Client: The target is the flagellar protein FliS from Exiguobacterium: MTEQELYAMTPQQLTEVMLTGLVLQYDRAILARDTNRFDEVNERLQKAYQLLDKLQAGLHDDGGIITAQLDALYHYLAEQTLQVYMTPAVLDELLELAEDLRVTWQAAQTVDRPLVRAAHHQRYEGMEYE

The starting antibody Fv is: VH: QVQLQQSGAELVRPGTSVKISCKASGYNFDMGSSGWVKQRPGHGLEWIGDIENLFGSTNYNEKFKGKATLTADTSSSTAYMQLSSLTSEDSAVYFCATNFQFKDYWGQGTTLTVSS VL: DIQMTQSSSSFSVSLGDRTTITCKASEDIKKYVAWFQQKPGNAPRLLISGASALATGVPSRFSGSGSGKDYTLSITSLQTEDVATYYCQQNHKYPLTFGGGTKLEIK

Here is the predicted structure of the unmutated complex.
């Protein structure tokens, strides 16, 4: 992802990229955990936590109830991310939750755009995923 | 240098309460958890519970629910365990511990004696 | 709750010998096992995490193995400083639970 592509993203597209990154960090953390590479598990958990912090900071006031629910979910994921240090099996649930969130977010961006709105709605430029 | 420094030995009467402290230094306490372990002679190690220091989220061994209350103060980097309604069975050495970023650190232990 | 059973409460072994300490879980704990060493008057010290990962600074004569419900801690070429009590702990599910401990003594 280039800096120019990142600058051109809508907030919704940026959120999808960060959720994809979160899933990647948890997936790589599981692989590292299962091969006893705990220094890498730690690195991946720190990156996941930073992504969640950015996701929370990026929430906009235009969502109302949805924004509050997302904030609570990101808070929960951040809390559970720190739990991994004590009970590493939590990682499996974290990956599942993050993937469910990513898929739900992605579906909401495509399903809630009726044909007329999709025809007039300008999608951001430069992203492979459209 | 990571260090967990526990409060000193306590001699208390049955039926009272005590609060044991565990002051952390040398690491980011907010991003850690604080665990508590009881050890009596002949009883080995018993996990009491833990707390995520920033979030305040607790996990208790059911055996210690109602007996132990865990708190953490991020401004002073100190975890606390309060033990209530003390009996002679609460006489033990109590350890605080953390698994911070998969590295293991323990306090020196706090001896509690509950005397009749 | 997951019970962790260390069937032997103590062993007497000779210096330089190999010994193993066993730990059995009441259900599959998927290698989420740690081993601790404790000497009198001291806090426990982590030796092994993840059933087999040696903790920083622990001598290579210590090793761990196992899967499912059955786990072992092995000590080769036993040294005098290895006289201690050894505990297994599962961290698969809350509540976290310890085995009853195995005291290692020198003949």
């Amino acid at each position: 992802m280039t800096e120019q592509e990142l600058y051109a993203m809508t907030p919704q597209q940026l959120t999808e990229v960060m959720l994809t990154g979160l899933v990647l960090q948890y997936d790589r953390a599981i692989l590292a955990r299962d091969t006893n590479r705990f220094d890498e598990v730690n690195e991946r958990l720190q990156k996941a936590y930073q992504l969640l912090d950015k996701l929370q900071a990026g929430l906009h006031d235009d969502g109302g109830i949805i924004t509050a629910q997302l904030d609570a979910l990101y808070h929960y994921l951040a809390e559970q991310t720190l739990q991994v240090y004590m009970t590493p099996a939590v990682l499996d649930e974290l990956l599942e939750l993050a993937e469910d969130l990513r898929v739900t977010w992605q579906a909401a961006q495509t399903v809630d755009r009726p044909l007329v709105r999709a025809a007039h709605h300008q999608r951001y430029e430069g992203m492979e995923y459209e | 240098q990571v260090q967990l420094q526990q409060s000193g030995a306590e001699l208390v009467r049955p039926g009272t309460s005590v609060k044991i402290s565990c002051k952390a230094s040398g690491y980011n306490f907010d991003m850690g958890s604080s665990g508590w372990v009881k050890q009596r002679p002949g009883h080995g190690l018993e996990w009491i519970g833990d707390i995520e220091n920033l979030f305040g989220s607790t996990n208790y061994n059911e055996k210690f629910k109602g007996k132990a209350t865990l708190t953490a103060d991020t401004s002073s980097s100190t975890a606390y365990m309060q033990l209530s309604s003390l009996t002679s069975e609460d006489s033990a050495v109590y350890f605080c511990a953390t698994n911070f970023q998969f590295k293991d650190y323990w306090g020196q232990g706090t001896t509690l004696t509950v005397s009749s | 709750d997951i019970q962790m059973t260390q069937s032997s409460s103590s062993f007497s072994v000779s210096l330089g010998d190999r010994t193993t300490i066993t730990c059995k879980a009441s259900e599959d704990i998927k290698k989420y096992v740690a081993w601790f060493q404790q000497k009198p008057g001291n806090a426990p010290r982590l030796l092994i995490s993840g059933a087999s990962a040696l903790a920083t600074g622990v001598p290579s004569r210590f090793s761990g193995s196992g899967s499912g419900k059955d786990y072992t801690l092995s000590i080769t070429s036993l040294q005098t400083e290895d006289v201690a009590t050894y505990y297994c702990q599962q961290n698969h599910k809350y509540p976290l639970t310890f085995g009853g401990g195995t005291k290692l003594e020198i003949k």

Consultant: Every structure and change in binding here is predicted, not measured.

Client: Numbering sequentially along each chain, what is the expected effect of VH Gln101→Ser?

Consultant: It is expected to diminish binding sharply. In CDR-H3, Gln101 hydrogen-bonds to target Asn42 and lies against both that residue and Tyr85. With serine, the complex has no reliable placement. Serine is also polar, but probably too short to span the gap.

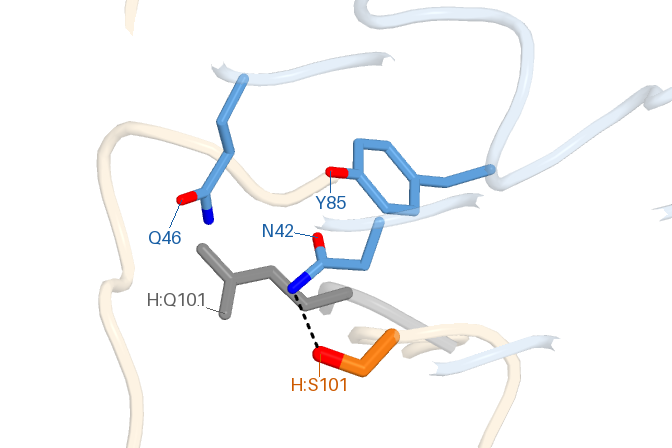
VH Gln101→Ser near target Asn42, Gln46 and Tyr85, with the old side chain gray, the new one orange and target residues blue. Throughout, dashed lines are the polar contacts of just the one model drawn; the text counts only contacts that most of the models share.

Client: Is VH Phe55→Gln/VL Tyr94→Asp a help, a hindrance or neither?

Consultant: A major predicted hindrance. Phe55 in CDR-H2 covers target Tyr49, His75, Ala78, Glu79 and Leu82, while Tyr94 in CDR-L3 hydrogen-bonds to target Gln83 and touches Thr87. No dependable pose emerges. Replacing both rings with polar groups probably sacrifices buried surface, though either swap could be responsible.

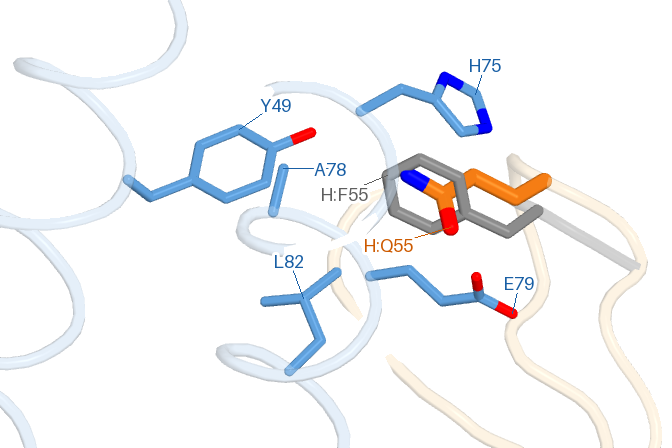
VH Phe55→Gln, overlaid on the earlier pose, near target Tyr49, His75, Ala78, Glu79 and Leu82.

Client: How would VL Asn91→Asp/VL Tyr94→Asn change the interaction?

Consultant: It would weaken it greatly, by prediction. Asn91 in CDR-L3 hydrogen-bonds to the backbone of target Met86, and the variant cannot be placed with confidence. If that bond needs a donor, aspartate cannot supply one, but losing the Tyr94 ring may matter too.

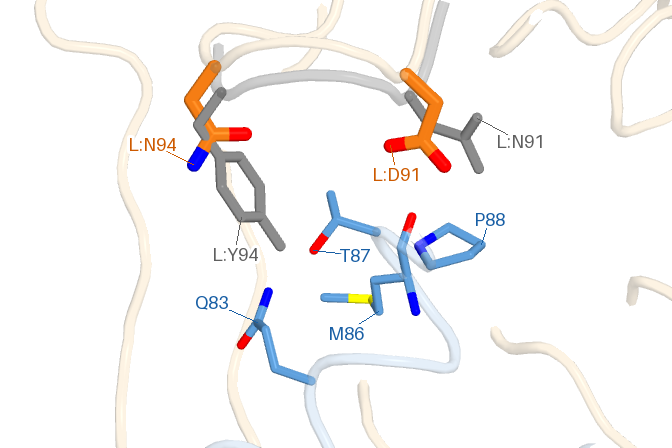
VL Asn91→Asp/VL Tyr94→Asn, overlaid on the earlier pose, near target Gln83, Met86, Thr87 and Pro88.

Client: Does the VL Gly50→Ile/VL Ser52→Glu variant outperform the running best?

Consultant: No, it is predicted to underperform badly. In CDR-L2, isoleucine reaches target Arg33, Phe38 and Pro88, where glycine only grazed Asn36 and Phe38. But glutamate drops serine's hydrogen bond to target Asn36. Other contacts rearrange, with VH Gln101 losing its hold on target Tyr85 and its bond to Asn42. The extra bulk may shift the whole binder.

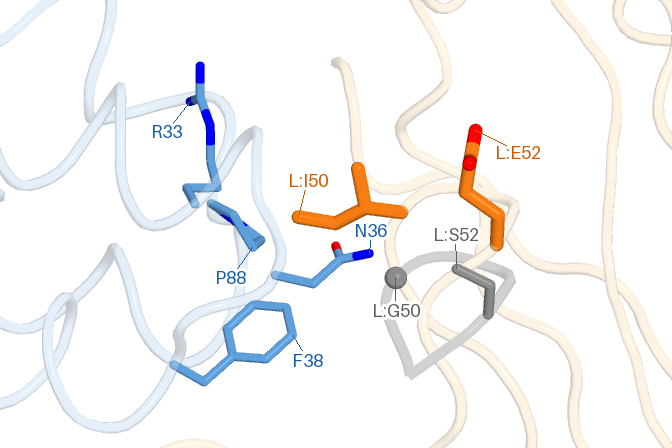
VL Gly50→Ile/VL Ser52→Glu near target Arg33, Asn36, Phe38 and Pro88.

Client: Does VL Tyr32→Trp/VL Ser49→Phe improve affinity?

Consultant: No, predicted affinity drops steeply. Tyr32 in CDR-L1 hydrogen-bonds to target Arg33 and rests on Pro88 and Ala89, while framework Ser49 just brushes target Phe38. The variant's pose is uncertain. Tryptophan lacks tyrosine's hydroxyl, and the two larger side chains may crowd this edge.

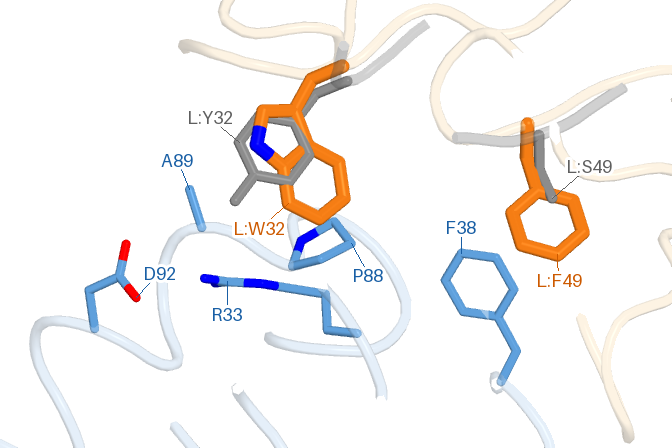
VL Tyr32→Trp/VL Ser49→Phe, overlaid on the earlier pose, near target Arg33, Phe38, Pro88 and Ala89.

Client: Would VH Phe102→Met/VL Ser52→Asn hurt binding?

Consultant: Yes, it is predicted to hurt a lot. Phe102 in CDR-H3 nestles among target Phe38, Val41, Asn42, Leu45 and Tyr85. No convincing pose remains. Flexible methionine may fill that largely hydrophobic patch less well than a flat ring, and asparagine may disturb the bond from Ser52 to target Asn36.

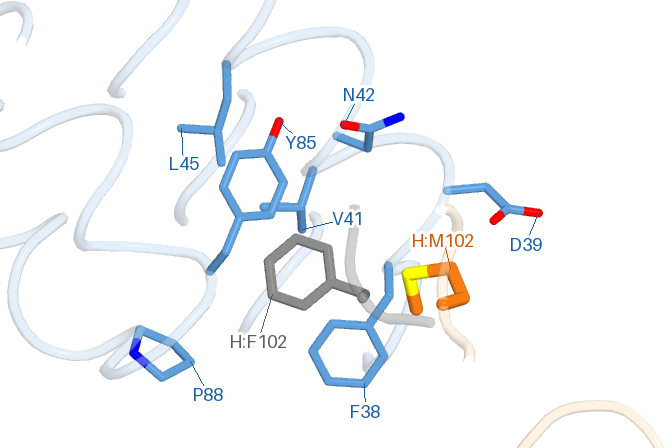
VH Phe102→Met, overlaid on the earlier pose, near target Phe38, Val41, Asn42, Leu45 and Tyr85.

Client: What should I expect from VH Asn59→Gln?

Consultant: Expect weaker binding. Asn59 in CDR-H2 only skims target Gln83, and the longer glutamine makes no lasting contact. So small a change in contacts does not really explain the loss.

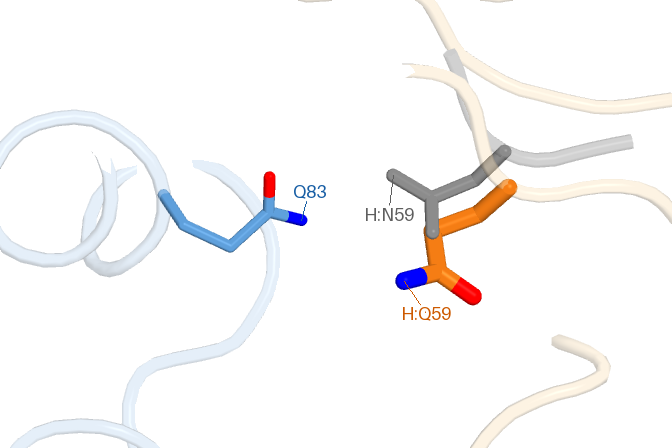
VH Asn59→Gln near target Gln83.

Client: What is your verdict on VH Met31→Phe/VH Thr58→Pro?

Consultant: A large hindrance, as modelled. Met31 in CDR-H1 leans on target Tyr49 and Leu82, while Thr58 in CDR-H2 has no regular partner. The variant finds no trustworthy pose. A rigid ring may fit poorly, or proline may distort the neighbouring loop.

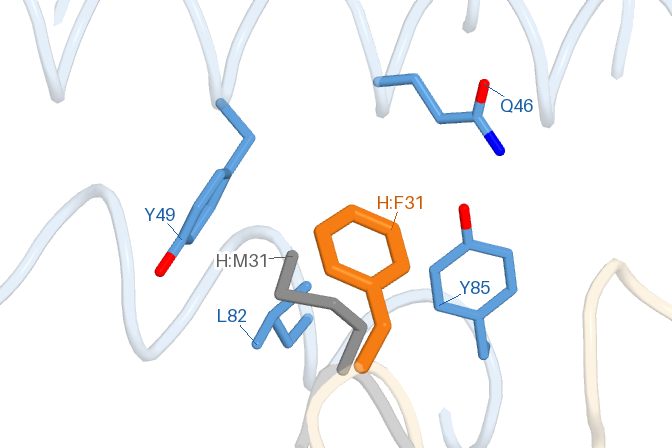
VH Met31→Phe near target Gln46, Tyr49, Leu82 and Tyr85.

Client: What would VH Ser57→Thr/VH Lys103→Arg do to the interaction?

Consultant: It should strengthen it, and this variant becomes the running best. In CDR-H2, threonine keeps serine's hydrogen bond and contact with target Glu79 while adding a methyl group. Neither lysine nor arginine at 103 in CDR-H3 engages the target steadily here. Both swaps conserve the chemistry, and the contacts leave the gain unexplained.

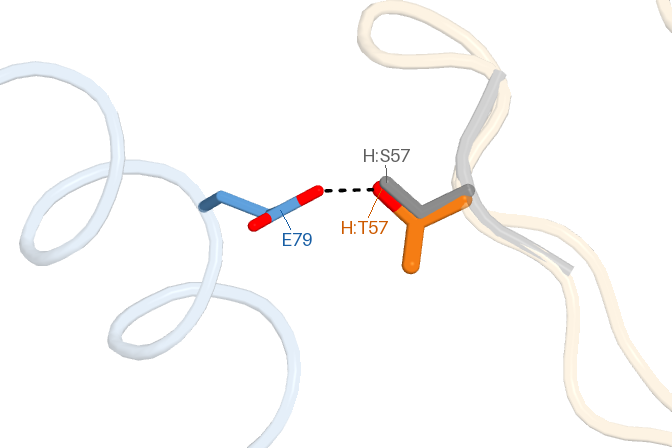
VH Ser57→Thr near target Glu79.

Client: Does VH Met31→Asp/VL Ser49→Arg beat the running best?

Consultant: No, they are predicted to perform alike, so neither swap stays. Aspartate nearly lets go of target Tyr49 and Leu82, while arginine settles against target Phe38, which serine hardly reached. VH Asp50 also loses target Met86, and VH Gln101 its bond to target Asn42. Gains and losses may cancel.

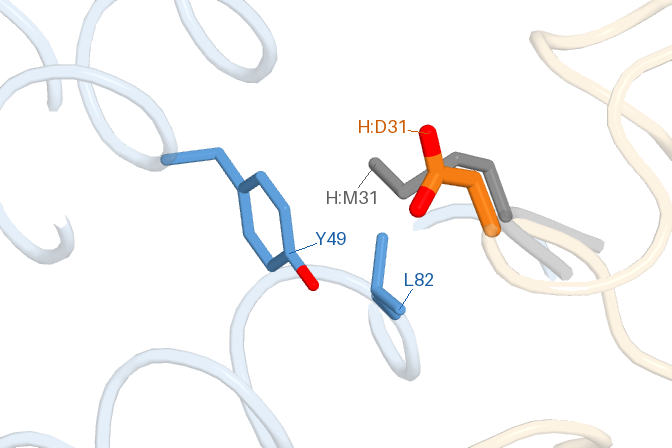
VH Met31→Asp near target Tyr49 and Leu82.

Client: Does affinity improve with VH Glu52→Phe?

Consultant: Yes, predicted affinity improves, giving a new running best. This CDR-H2 glutamate hydrogen-bonded to the backbone of target Gln83, but sat close to the equally negative target Glu79. Phenylalanine lies against target Leu82, Gln83 and Met86 instead. Relieving repulsion and covering hydrophobic surface apparently outweigh losing that bond and the contacts of VH Ser33 and VH Asp50 with target Met86.

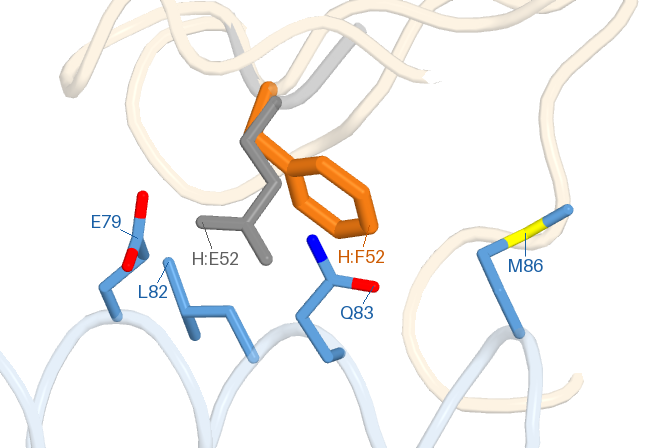
VH Glu52→Phe near target Glu79, Leu82, Gln83 and Met86.

Client: Would VL Gly50→Ala/VL Leu96→Phe harm how the binder sticks?

Consultant: No, likely no real effect, and the running best stands. Gly50 now has a backbone hydrogen bond to target Asn36, which alanine trades for contact with Phe38. In CDR-L3, phenylalanine presses on target Met86 and Thr87, which leucine scarcely met, but VL Tyr32 no longer rests against target Arg33. It looks like an even exchange.

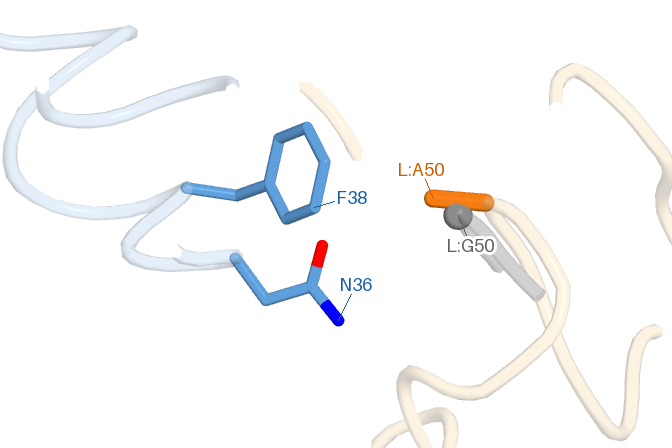
VL Gly50→Ala near target Asn36 and Phe38.

Client: What is the expected effect of VH Phe55→Glu/VL His92→Phe?

Consultant: It is expected to diminish binding severely. Of the broad target patch under Phe55, glutamate keeps only His75, and it brings negative charge toward Glu79. In CDR-L3, Phe92 firms up histidine's faint contact with target Ala89, and other contacts shift. Both variants that put a polar residue at VH 55 fare badly, which suggests its ring matters, although neither isolates it.

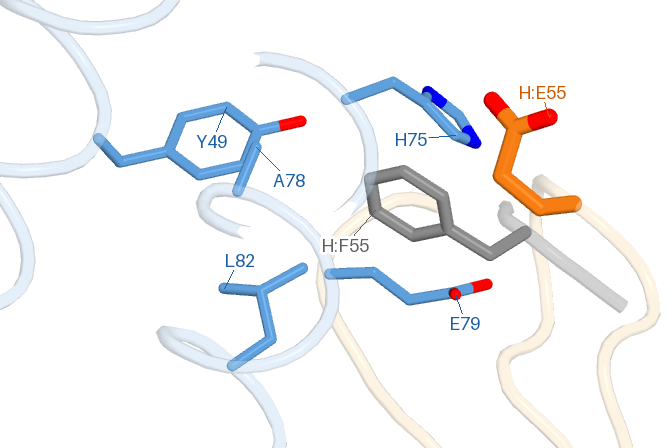
VH Phe55→Glu near target Tyr49, His75, Ala78, Glu79 and Leu82.

Client: Is VH Phe52→Trp/VL Ser49→Trp a help or a hindrance?

Consultant: A serious predicted hindrance. Phe52 sits against target Leu82, Gln83 and Met86, and Ser49 lies at the fringe of target Asn36 and Phe38. With both tryptophans, the pose is unresolved. Either may be too bulky, though long, flexible arginine was tolerated at VL 49 in another pairing.

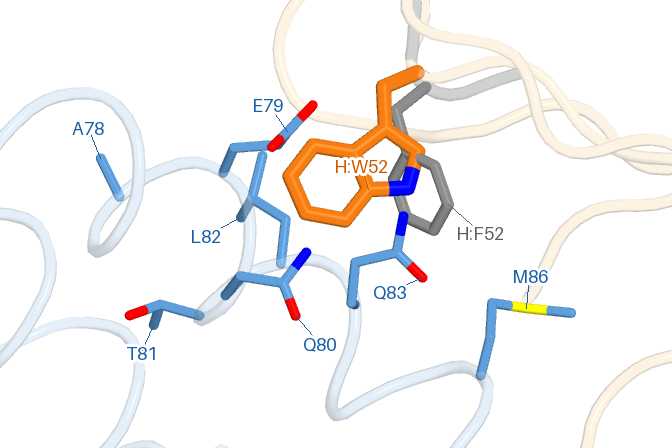
VH Phe52→Trp, overlaid on the earlier pose, near target Glu79, Leu82, Gln83 and Met86.

Client: How would VH Asn99→Asp/VL Ser52→Asp change things?

Consultant: It would weaken predicted binding considerably. Asn99 in CDR-H3 hydrogen-bonds to the backbone of target Tyr85, and Ser52 to target Asn36. No credible pose is found. Both swaps replace a group that can donate a hydrogen bond with a charged acceptor, which probably suits these neutral partners poorly.

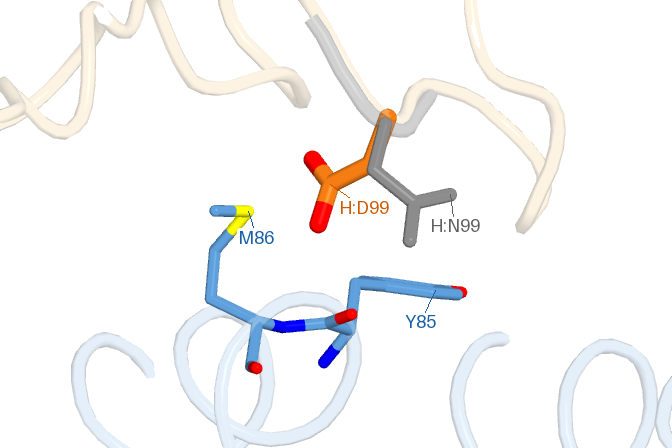
VH Asn99→Asp, overlaid on the earlier pose, near target Tyr85 and Met86.

Client: Does VH Phe52→Leu/VL Tyr94→His outperform the running best?

Consultant: Yes, it is predicted to, and both swaps carry forward. Leucine keeps target Leu82, Gln83 and Met86 and adds Glu79, while VH Ser33 and VH Asp50 regain target Met86. Histidine holds on to target Thr87 but gives up tyrosine's bond to Gln83. The smaller leucine may let its neighbours close in, though the credit cannot be divided.

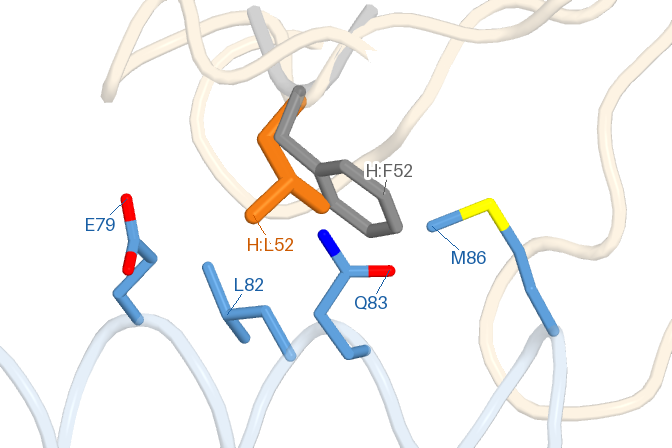
VH Phe52→Leu near target Glu79, Leu82, Gln83 and Met86.

Client: Does VH Gln101→Arg raise affinity?

Consultant: No, predicted affinity is steady, so glutamine stays. Arginine still lies against target Asn42, without the hydrogen bond or the Tyr85 contact. Given the earlier result with serine, reach may matter more here than that particular bond.

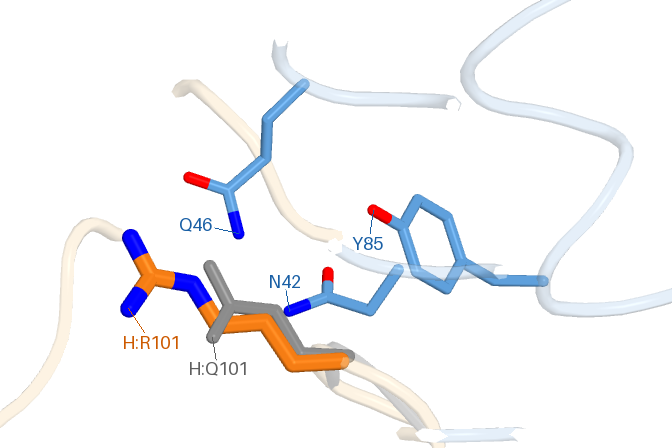
VH Gln101→Arg near target Asn42, Gln46 and Tyr85.

Client: Which design is best overall?

Consultant: The one carrying VH Glu52→Leu/VH Ser57→Thr/VH Lys103→Arg/VL Tyr94→His: VH: QVQLQQSGAELVRPGTSVKISCKASGYNFDMGSSGWVKQRPGHGLEWIGDILNLFGTTNYNEKFKGKATLTADTSSSTAYMQLSSLTSEDSAVYFCATNFQFRDYWGQGTTLTVSS VL: DIQMTQSSSSFSVSLGDRTTITCKASEDIKKYVAWFQQKPGNAPRLLISGASALATGVPSRFSGSGSGKDYTLSITSLQTEDVATYYCQQNHKHPLTFGGGTKLEIK

It is predicted to bind far better than the start, with a confidently modelled interface. Here VH Arg103 forms a salt bridge with target Asp39, which was not evident when that swap was introduced.

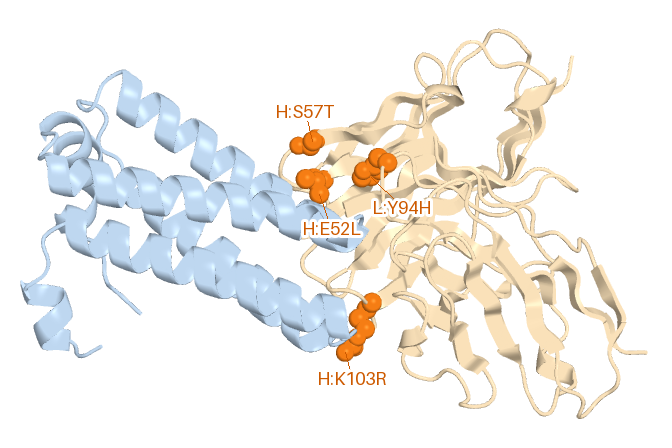
The final complex, with the target pale blue, the binder pale orange and side chains that differ from the start as orange spheres.

Client: What does this target want from a binder?

Consultant: The predictions favor hydrophobic cover on its helices: phenylalanine at VH 102 among target Phe38, Val41, Leu45 and Tyr85, phenylalanine at VH 55 over target Tyr49 and Leu82, and leucine or phenylalanine at VH 52 beside target Met86.

Around these, they favor neutral hydrogen-bonding groups: VH Thr57 for target Glu79, VH Asn99 and VL Asn91 for the target backbone at Tyr85 and Met86, VL Ser52 for target Asn36, and VL Tyr32 for target Arg33. VH 101 seems to need a long polar side chain, VL 94 accepts tyrosine or histidine, and arginine at VH 103 can pair with target Asp39.

They disfavor negative charge near target Glu79, acids in place of those neutral groups, and large rings or isoleucine at VL 49 and 50. Most of these lessons come from paired swaps, so the evidence for individual positions is firmest at VH 52 and VH 101.